# A nanobody against a HicB family antitoxin

The binder covers a mixed surface on a bacterial HicB family antitoxin from a type II toxin-antitoxin system. Strands bearing isoleucine and phenylalanine lie between acidic loops and a helix that presents glutamates, alanines and a tryptophan.

Target sequence: MTEAQRYPAHVFYSEEDEGFIAIAPDLPGCSAFGDTQEEAVGELRDAIVAWQMAARQAGNPVPEPSQPSSWARRAEMSSAK

Starting nanobody: EVQLVESGGGLVQPGGSLTLSCAASGFTFRSNSMAWYRQAPGKKRELVAAITSRGRTEYMDSVKGRFTISRDNAKNSVYLQMNSLRAEDTAVYYCARGFYNFDIFVSWGQGTLVTVSS

The predicted pose of the binder on its target:
């Protein structure tokens, strides 16, 4: 159900497109757009699948999900207290 | 099951006009960027025009002022209005699906042929 969610996601607002962008940094160029943060993250799941399929068709490797960034690890450790 | 189906190609004289259409299905159309690429015989595929979910556009230099990309999110369709056509515009035109911007395109149609000839 959430296999694509193993990839870290970064979500931000785009002034230029007046909406929310979700990206998967491990998959260069993989992104999604939505009217809300939740929609953008939801659309990112489909974008990850589409990115993986395109990479396999091109004979390119599919990167594995990376470890959280250092700032994310600090936040995660604080929440676990 | 992503499908992108182009139509509207044909034979036209220089200076003429054509409108290409692309019907999309199998993904959330309104949340994806869309583009038109073209490929002439013996040449590599090149980006012609692209449009984001909100309608922000980019064009290759040689088509600016002559071509207009547009989208209708209610109809899951993207269009290319081509005016003042030149022989150099002869190519197979492909509809492409991207993500939020124009960095990468991951799904493609089968193409529609545009021939500009006297």
């Amino acid at each position: 159900m959430t296999e694509a969610q193993r990839y870290p996601a970064h979500v931000f607002y785009s002034e230029e497109d007046e909406g929310f962008i979700a990206i998967a940094p491990d998959l260069p160029g993989c992104s999604a757009f939505g009217d809300t943060q939740e929609e953008a993250v939801g659309e990112l799941r489909d974008a990850i699948v589409a990115w993986q399929m395109a990479a396999r068709q091109a004979g390119n490797p599919v990167p594995e999900p990376s470890q959280p960034s250092s700032w994310a690890r600090r936040a995660e450790m604080s929440s676990a207290k | 099951e992503v499908q992108l189906v182009e139509s509207g190609g044909g034979l036209v004289q220089p200076g003429g006009s054509l409108t290409l259409s692309c019907a999309a299905s199998g993904f959330t159309f309104r949340s994806n960027s869309m583009a038109w690429y073209r490929q002439a015989p013996g040449k590599k595929r090149e980006l012609v025009a692209a449009i984001t979910s909100r309608g922000r556009t980019e064009y290759m230099d040689s088509v600016k002022g002559r071509f207009t990309i547009s989208r209708d999110n209610a109809k899951n369709s993207v269009y290319l209005q081509m005016n003042s056509l030149r022989a150099e515009d002869t190519a197979v035109y492909y509809c492409a699906r991207g993500f939020y911007n124009f960095d990468i395109f991951v799904s493609w149609g089968q193409g529609t042929l545009v021939t500009v000839s006297s």

Residues are numbered sequentially along each chain, without an antibody numbering scheme. All structures here are computational predictions, and outcomes are calculated from their interfaces rather than measured. Each variant mutates the best design so far, and only improvements are carried forward.

## 1. V106Y

Binder V106, in CDR3, rests against A54 on the target's helix. With tyrosine here, computed binding goes down sharply. The ring meets target A50 instead, binder F99 loses its own contact with A50, and binder R54 loses a hydrogen bond to the target's D17 backbone. Tyrosine may intrude on its neighbour's packing.

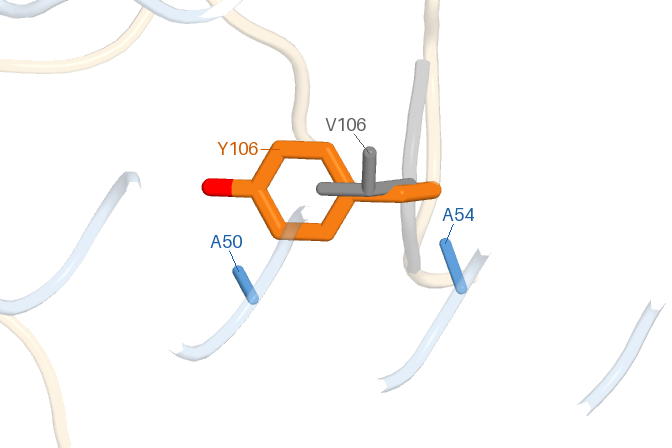
V106Y beside target A50 and A54, with the old side chain gray, the new one orange and target residues blue. Each close-up shows one of several predicted models, with close polar atoms joined by dashes; the discussion ignores those that don't recur across predictions.

## 2. R56N

In CDR2, binder R56 lies against target E16 and forms salt bridges with E16 and D17. Asparagine brings a large predicted loss. The model cannot place this variant confidently, plausibly because a short, neutral amide cannot replace the charge pairing.

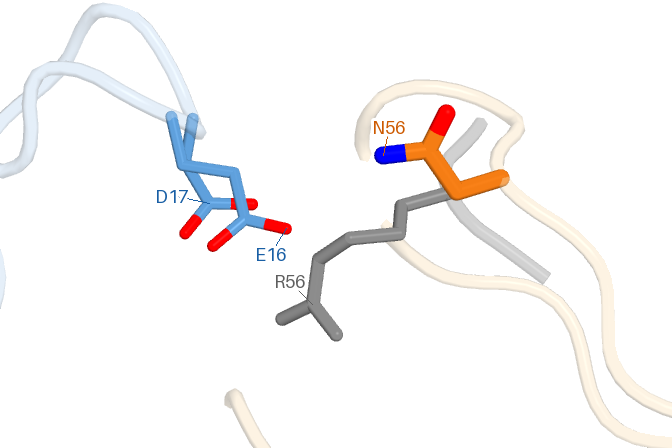
R56N with target E16 and D17.

## 3. T28V

Binder T28, in CDR1, touches target E43 and hydrogen-bonds to it. The valine variant is much less likely to bind, by the model. Valine only grazes target E43 and D46, while binder T52 loses its hydrogen bond to target D17 and binder R97 its salt bridge to D46. Since the two side chains are similar in size, the missing hydroxyl is the likely cause.

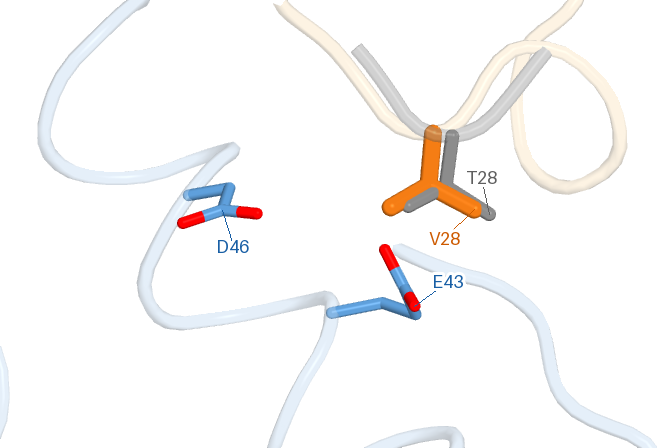
T28V with target E43 and D46.

## 4. R56L

Leucine replaces the binder arginine that pairs with target E16 and D17. Computed binding falls steeply, and no reliable pose emerges. With both a polar and a hydrophobic replacement faring poorly, this acidic loop appears to need arginine's charge and reach.

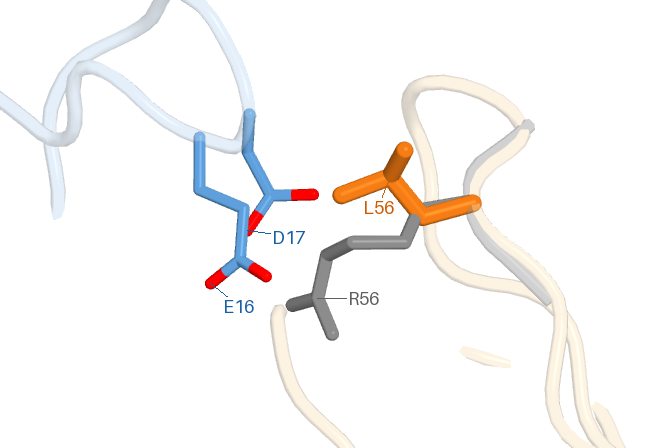
R56L, laid onto the earlier design's pose, with target E16 and D17.

## 5. R30L

Binder R30 forms salt bridges from CDR1 to target D35 and E39. Leucine produces a large predicted loss. It finds no lasting contact, and farther away binder I104 leaves target G29 while binder V106 picks up A50. Removing a positive charge from between two carboxylates probably accounts for the drop.

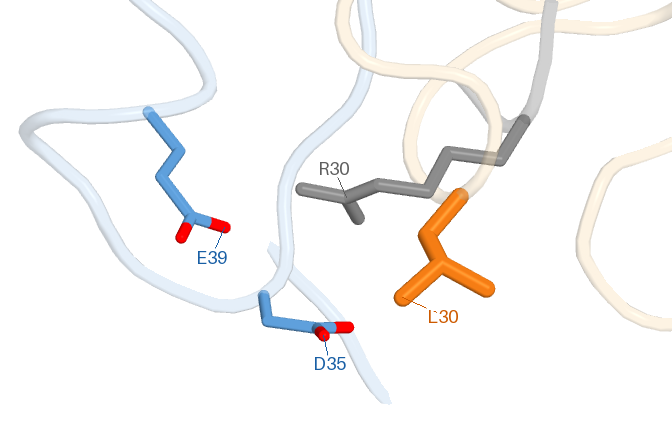
R30L with target D35 and E39.

## 6. F99M

Binder F99, in CDR3, nestles among target C30, S31, A47, A50 and W51. With methionine, computed binding goes down. The new side chain keeps these partners except A50, which binder V106 now touches. A flexible chain probably fills this largely nonpolar site less well than a flat ring.

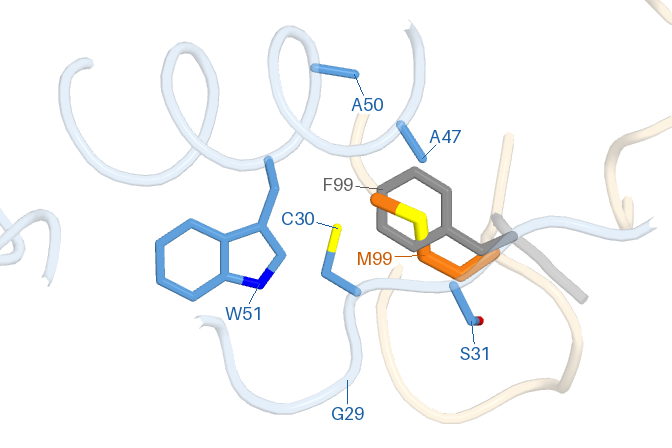
F99M among target G29, C30, S31, A47, A50 and W51.

## 7. V106I

Isoleucine adds one carbon to the binder valine that contacts target A54. By the model, this variant is far less likely to bind. It reaches both A50 and A54, but binder F99 loses target A50, binder Y100 loses its packing against target S31, and binder R97 loses its salt bridge to D46. Even a little extra bulk seems to unsettle CDR3.

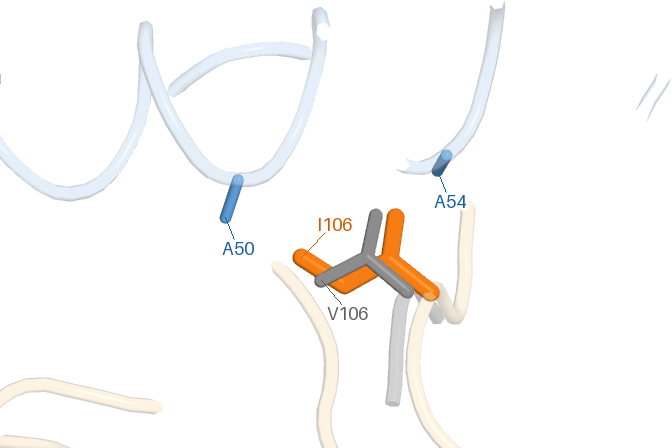
V106I with target A50 and A54.

## 8. S53L

Binder S53, in CDR2, sits against F33 on a target strand. Leucine gives a predicted gain and is carried forward. It keeps the F33 contact, and binder Y100 gains target A32. Meanwhile, binder R30 loses its salt bridge to E39, and binder S31 loses its E43 contact and its hydrogen bond to the F33 backbone. Better hydrophobic cover for the ring likely outweighs those losses.

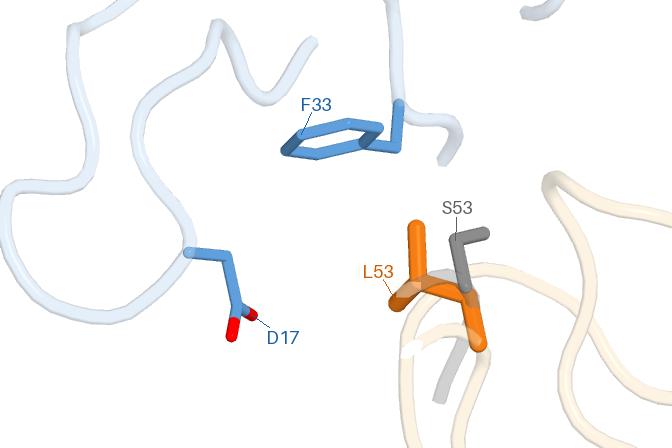
S53L with target D17 and F33.

## 9. S31L

In the S53L design, binder S31 in CDR1 only brushes target F33. Computed binding goes up with leucine, so the best design so far now carries S53L and S31L. Binder L31 lies against target F33, E39 and E43, and binder R30 regains its salt bridge to E39. Leucine probably fills the space between the ring and the glutamates' carbon chains.

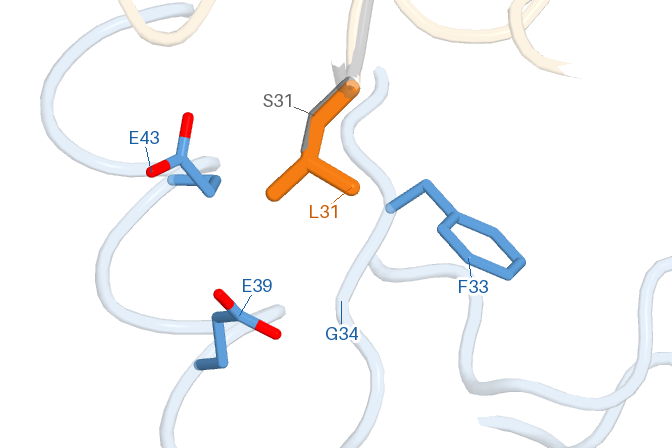
S31L with target F33, G34, E39 and E43.

## 10. V106T

Threonine puts a hydroxyl in place of one methyl of binder V106, which still rests on target A54. The predicted loss is large. Contact shifts to target A50, and binder F99 gives up target C30 and S31 while gaining D46. Binder R56 also stops packing against E16, and new contacts from binder L31 and R97 do not compensate. Size is nearly unchanged, so nonpolar character seems to matter too.

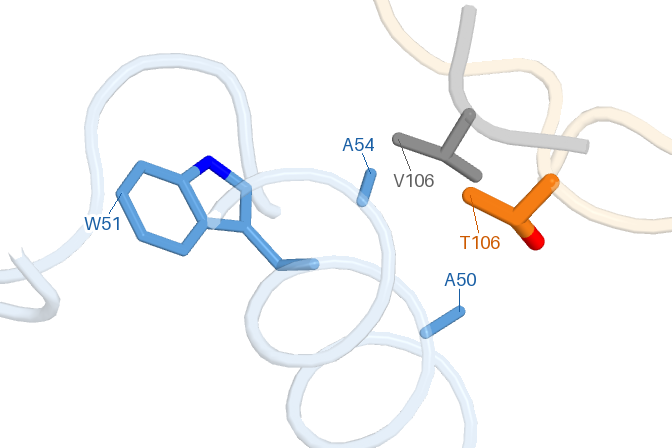
V106T with target A50, W51 and A54.

## 11. D103P

Binder D103, in CDR3, makes only glancing contact with target G29. Proline sends computed binding down a long way. It has no stable partner, binder F99 trades target C30 and S31 for D46, and binder T28 loses its hydrogen bond to E43, although binder R54 gains one to the E18 backbone. Proline's constrained backbone may reshape the loop.

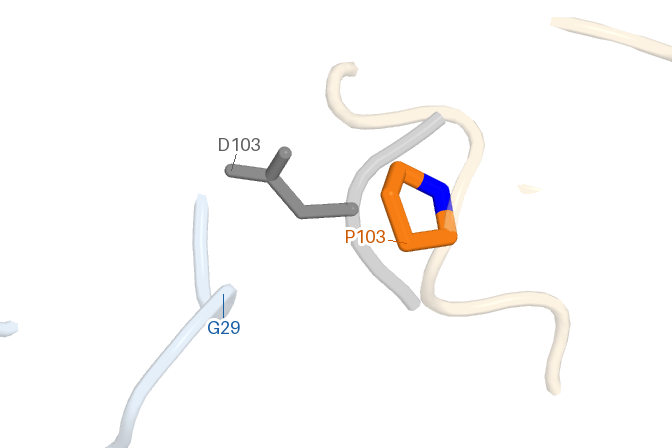
D103P with target G29.

## 12. Y100D

Binder Y100, in CDR3, spreads over target D17, I21, S31, A32 and F33, hydrogen-bonding to D17 and, through its backbone, to S31. Aspartate makes the design much less likely to bind, by the model, and leaves its placement uncertain. The mutation removes a broad aromatic surface and probably brings a repelling charge near target D17.

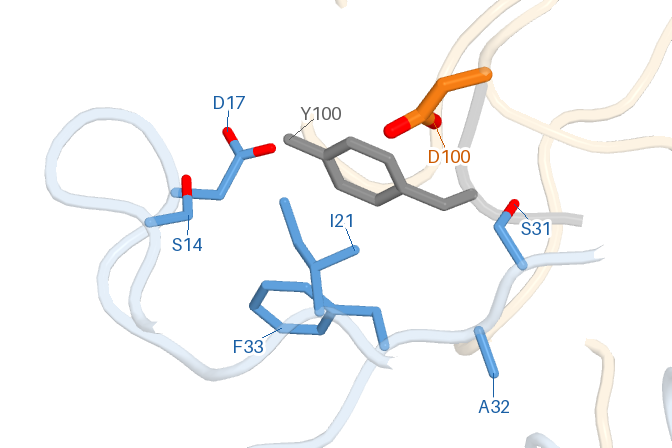
Y100D, laid onto the earlier design's pose, with target S14, D17, I21, S31, A32 and F33.

## 13. V106M

A longer, unbranched methionine replaces binder V106 against target A54. Computed binding drops heavily. Methionine settles on target A50, binder F99 again exchanges target C30 and S31 for D46, and binder T28 loses its hydrogen bond to E43. Binder L31 gains target G34 and binder R97 pairs with E43, but the disturbance around F99 appears to cost more.

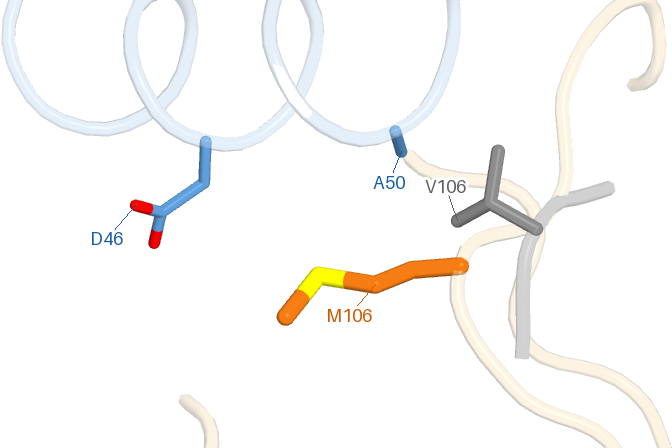
V106M, with the old binder laid onto the new pose, beside target D46 and A50.

## 14. L31F

Binder L31 contacts target F33, E39 and E43. Phenylalanine results in a predicted loss. The ring keeps those partners and adds target G34 and D35, but binder R54 no longer touches F33. The larger side chain may crowd its neighbours, so wider contact need not mean a better fit.

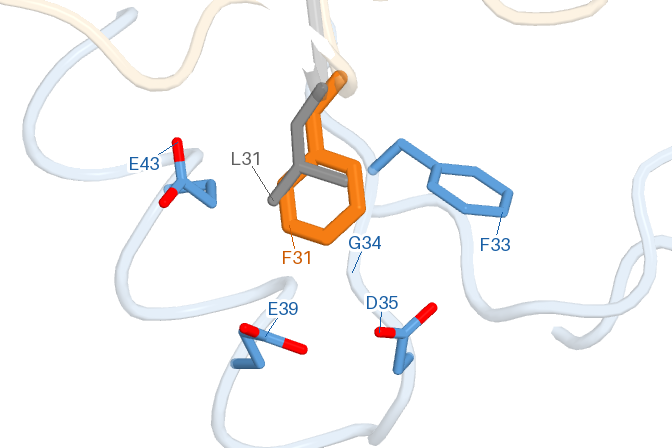
L31F with target F33, G34, D35, E39 and E43.

## 15. R54K

Binder R54, in CDR2, lies along target D17 and F33 and hydrogen-bonds to the D17 backbone. With lysine, computed binding is essentially unchanged, and arginine stays. Lysine preserves both interactions with D17 but loses F33, which suggests that this position's contact with the ring is dispensable.

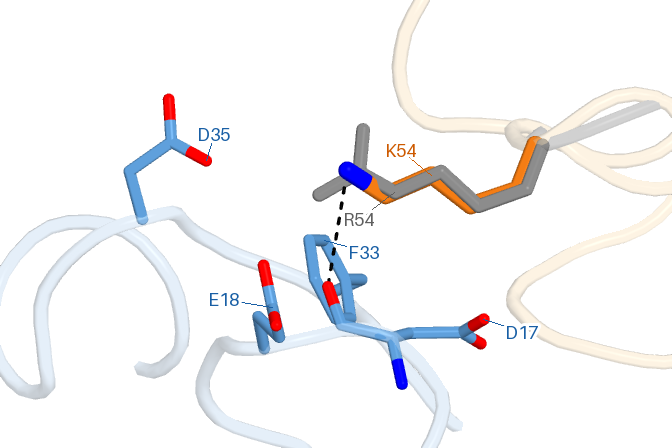
R54K with target D17, E18, F33 and D35.

## 16. I104F

Binder I104, in CDR3, touches target G29 and W51 in the best design so far. The phenylalanine variant is less likely to bind, by the model. It retains G29 but loses W51, perhaps because a rigid ring cannot fit between loop and helix as the branched chain does.

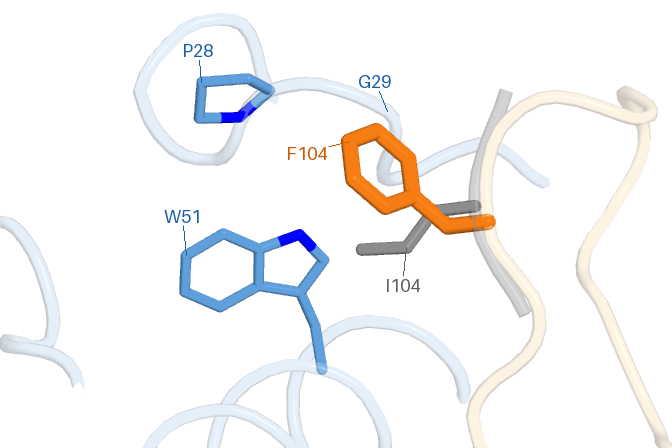
I104F with target P28, G29 and W51.

## 17. V106Y

Tyrosine again replaces binder V106 at target A54, this time with L31 and L53 in the binder. The result is a large predicted loss. Tyrosine covers target A50, W51 and A54, while binder F99 loses target C30, S31 and W51 and picks up D46. The two rings probably compete for the same stretch of helix.

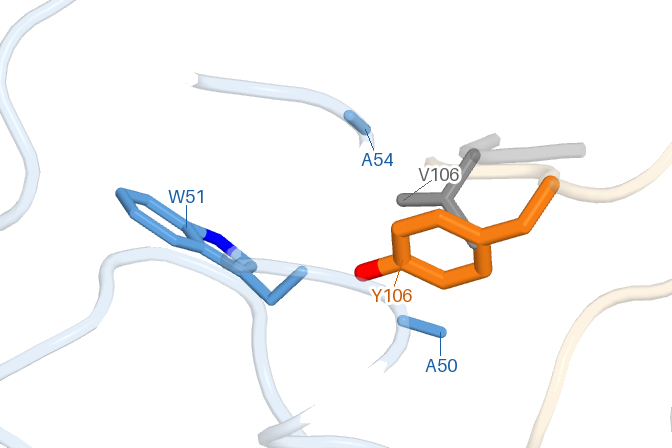
V106Y with target A50, W51 and A54.

## The best design and what the target wants

The best design overall carries S31L and S53L. Its computed binding is far above that of the start, and its interface is predicted with confidence.

Final sequence: EVQLVESGGGLVQPGGSLTLSCAASGFTFRLNSMAWYRQAPGKKRELVAAITLRGRTEYMDSVKGRFTISRDNAKNSVYLQMNSLRAEDTAVYYCARGFYNFDIFVSWGQGTLVTVSS

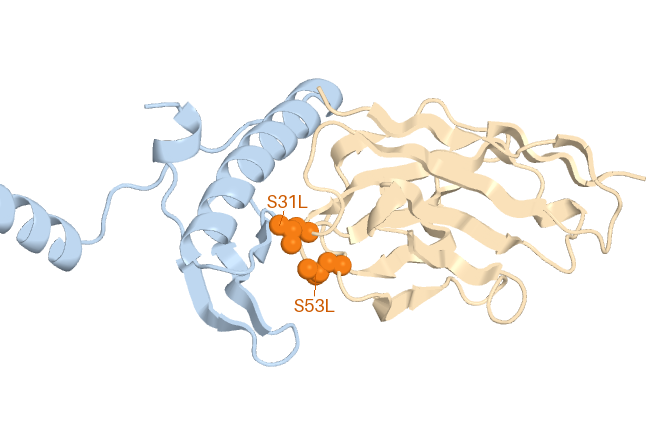
The whole final complex, with the target pale blue, the binder pale orange and the side chains of binder L31 and L53 as orange spheres.

The predictions favor leucines at binder positions 31 and 53, which join binder Y100 around target F33. At 31, leucine does better than either serine or phenylalanine. In CDR3, they favor aromatic F99 against the helix and nearby strand, Y100 across the strands, I104 between target G29 and W51, and a compact, nonpolar V106 on target A54.

Along the acidic rim, the model prefers binder R30 facing target D35 and E39, binder R56 facing E16 and D17, and the hydroxyl of binder T28 facing E43. Binder position 54 accepts either arginine or lysine.

The predictions argue against neutral residues at binder 30 or 56, removing the hydroxyl at 28, aspartate at 100 and proline at 103. They also argue for leaving V106 alone: every replacement tried there touches target A50, costs binder F99 some of its original contacts and sharply lowers computed binding.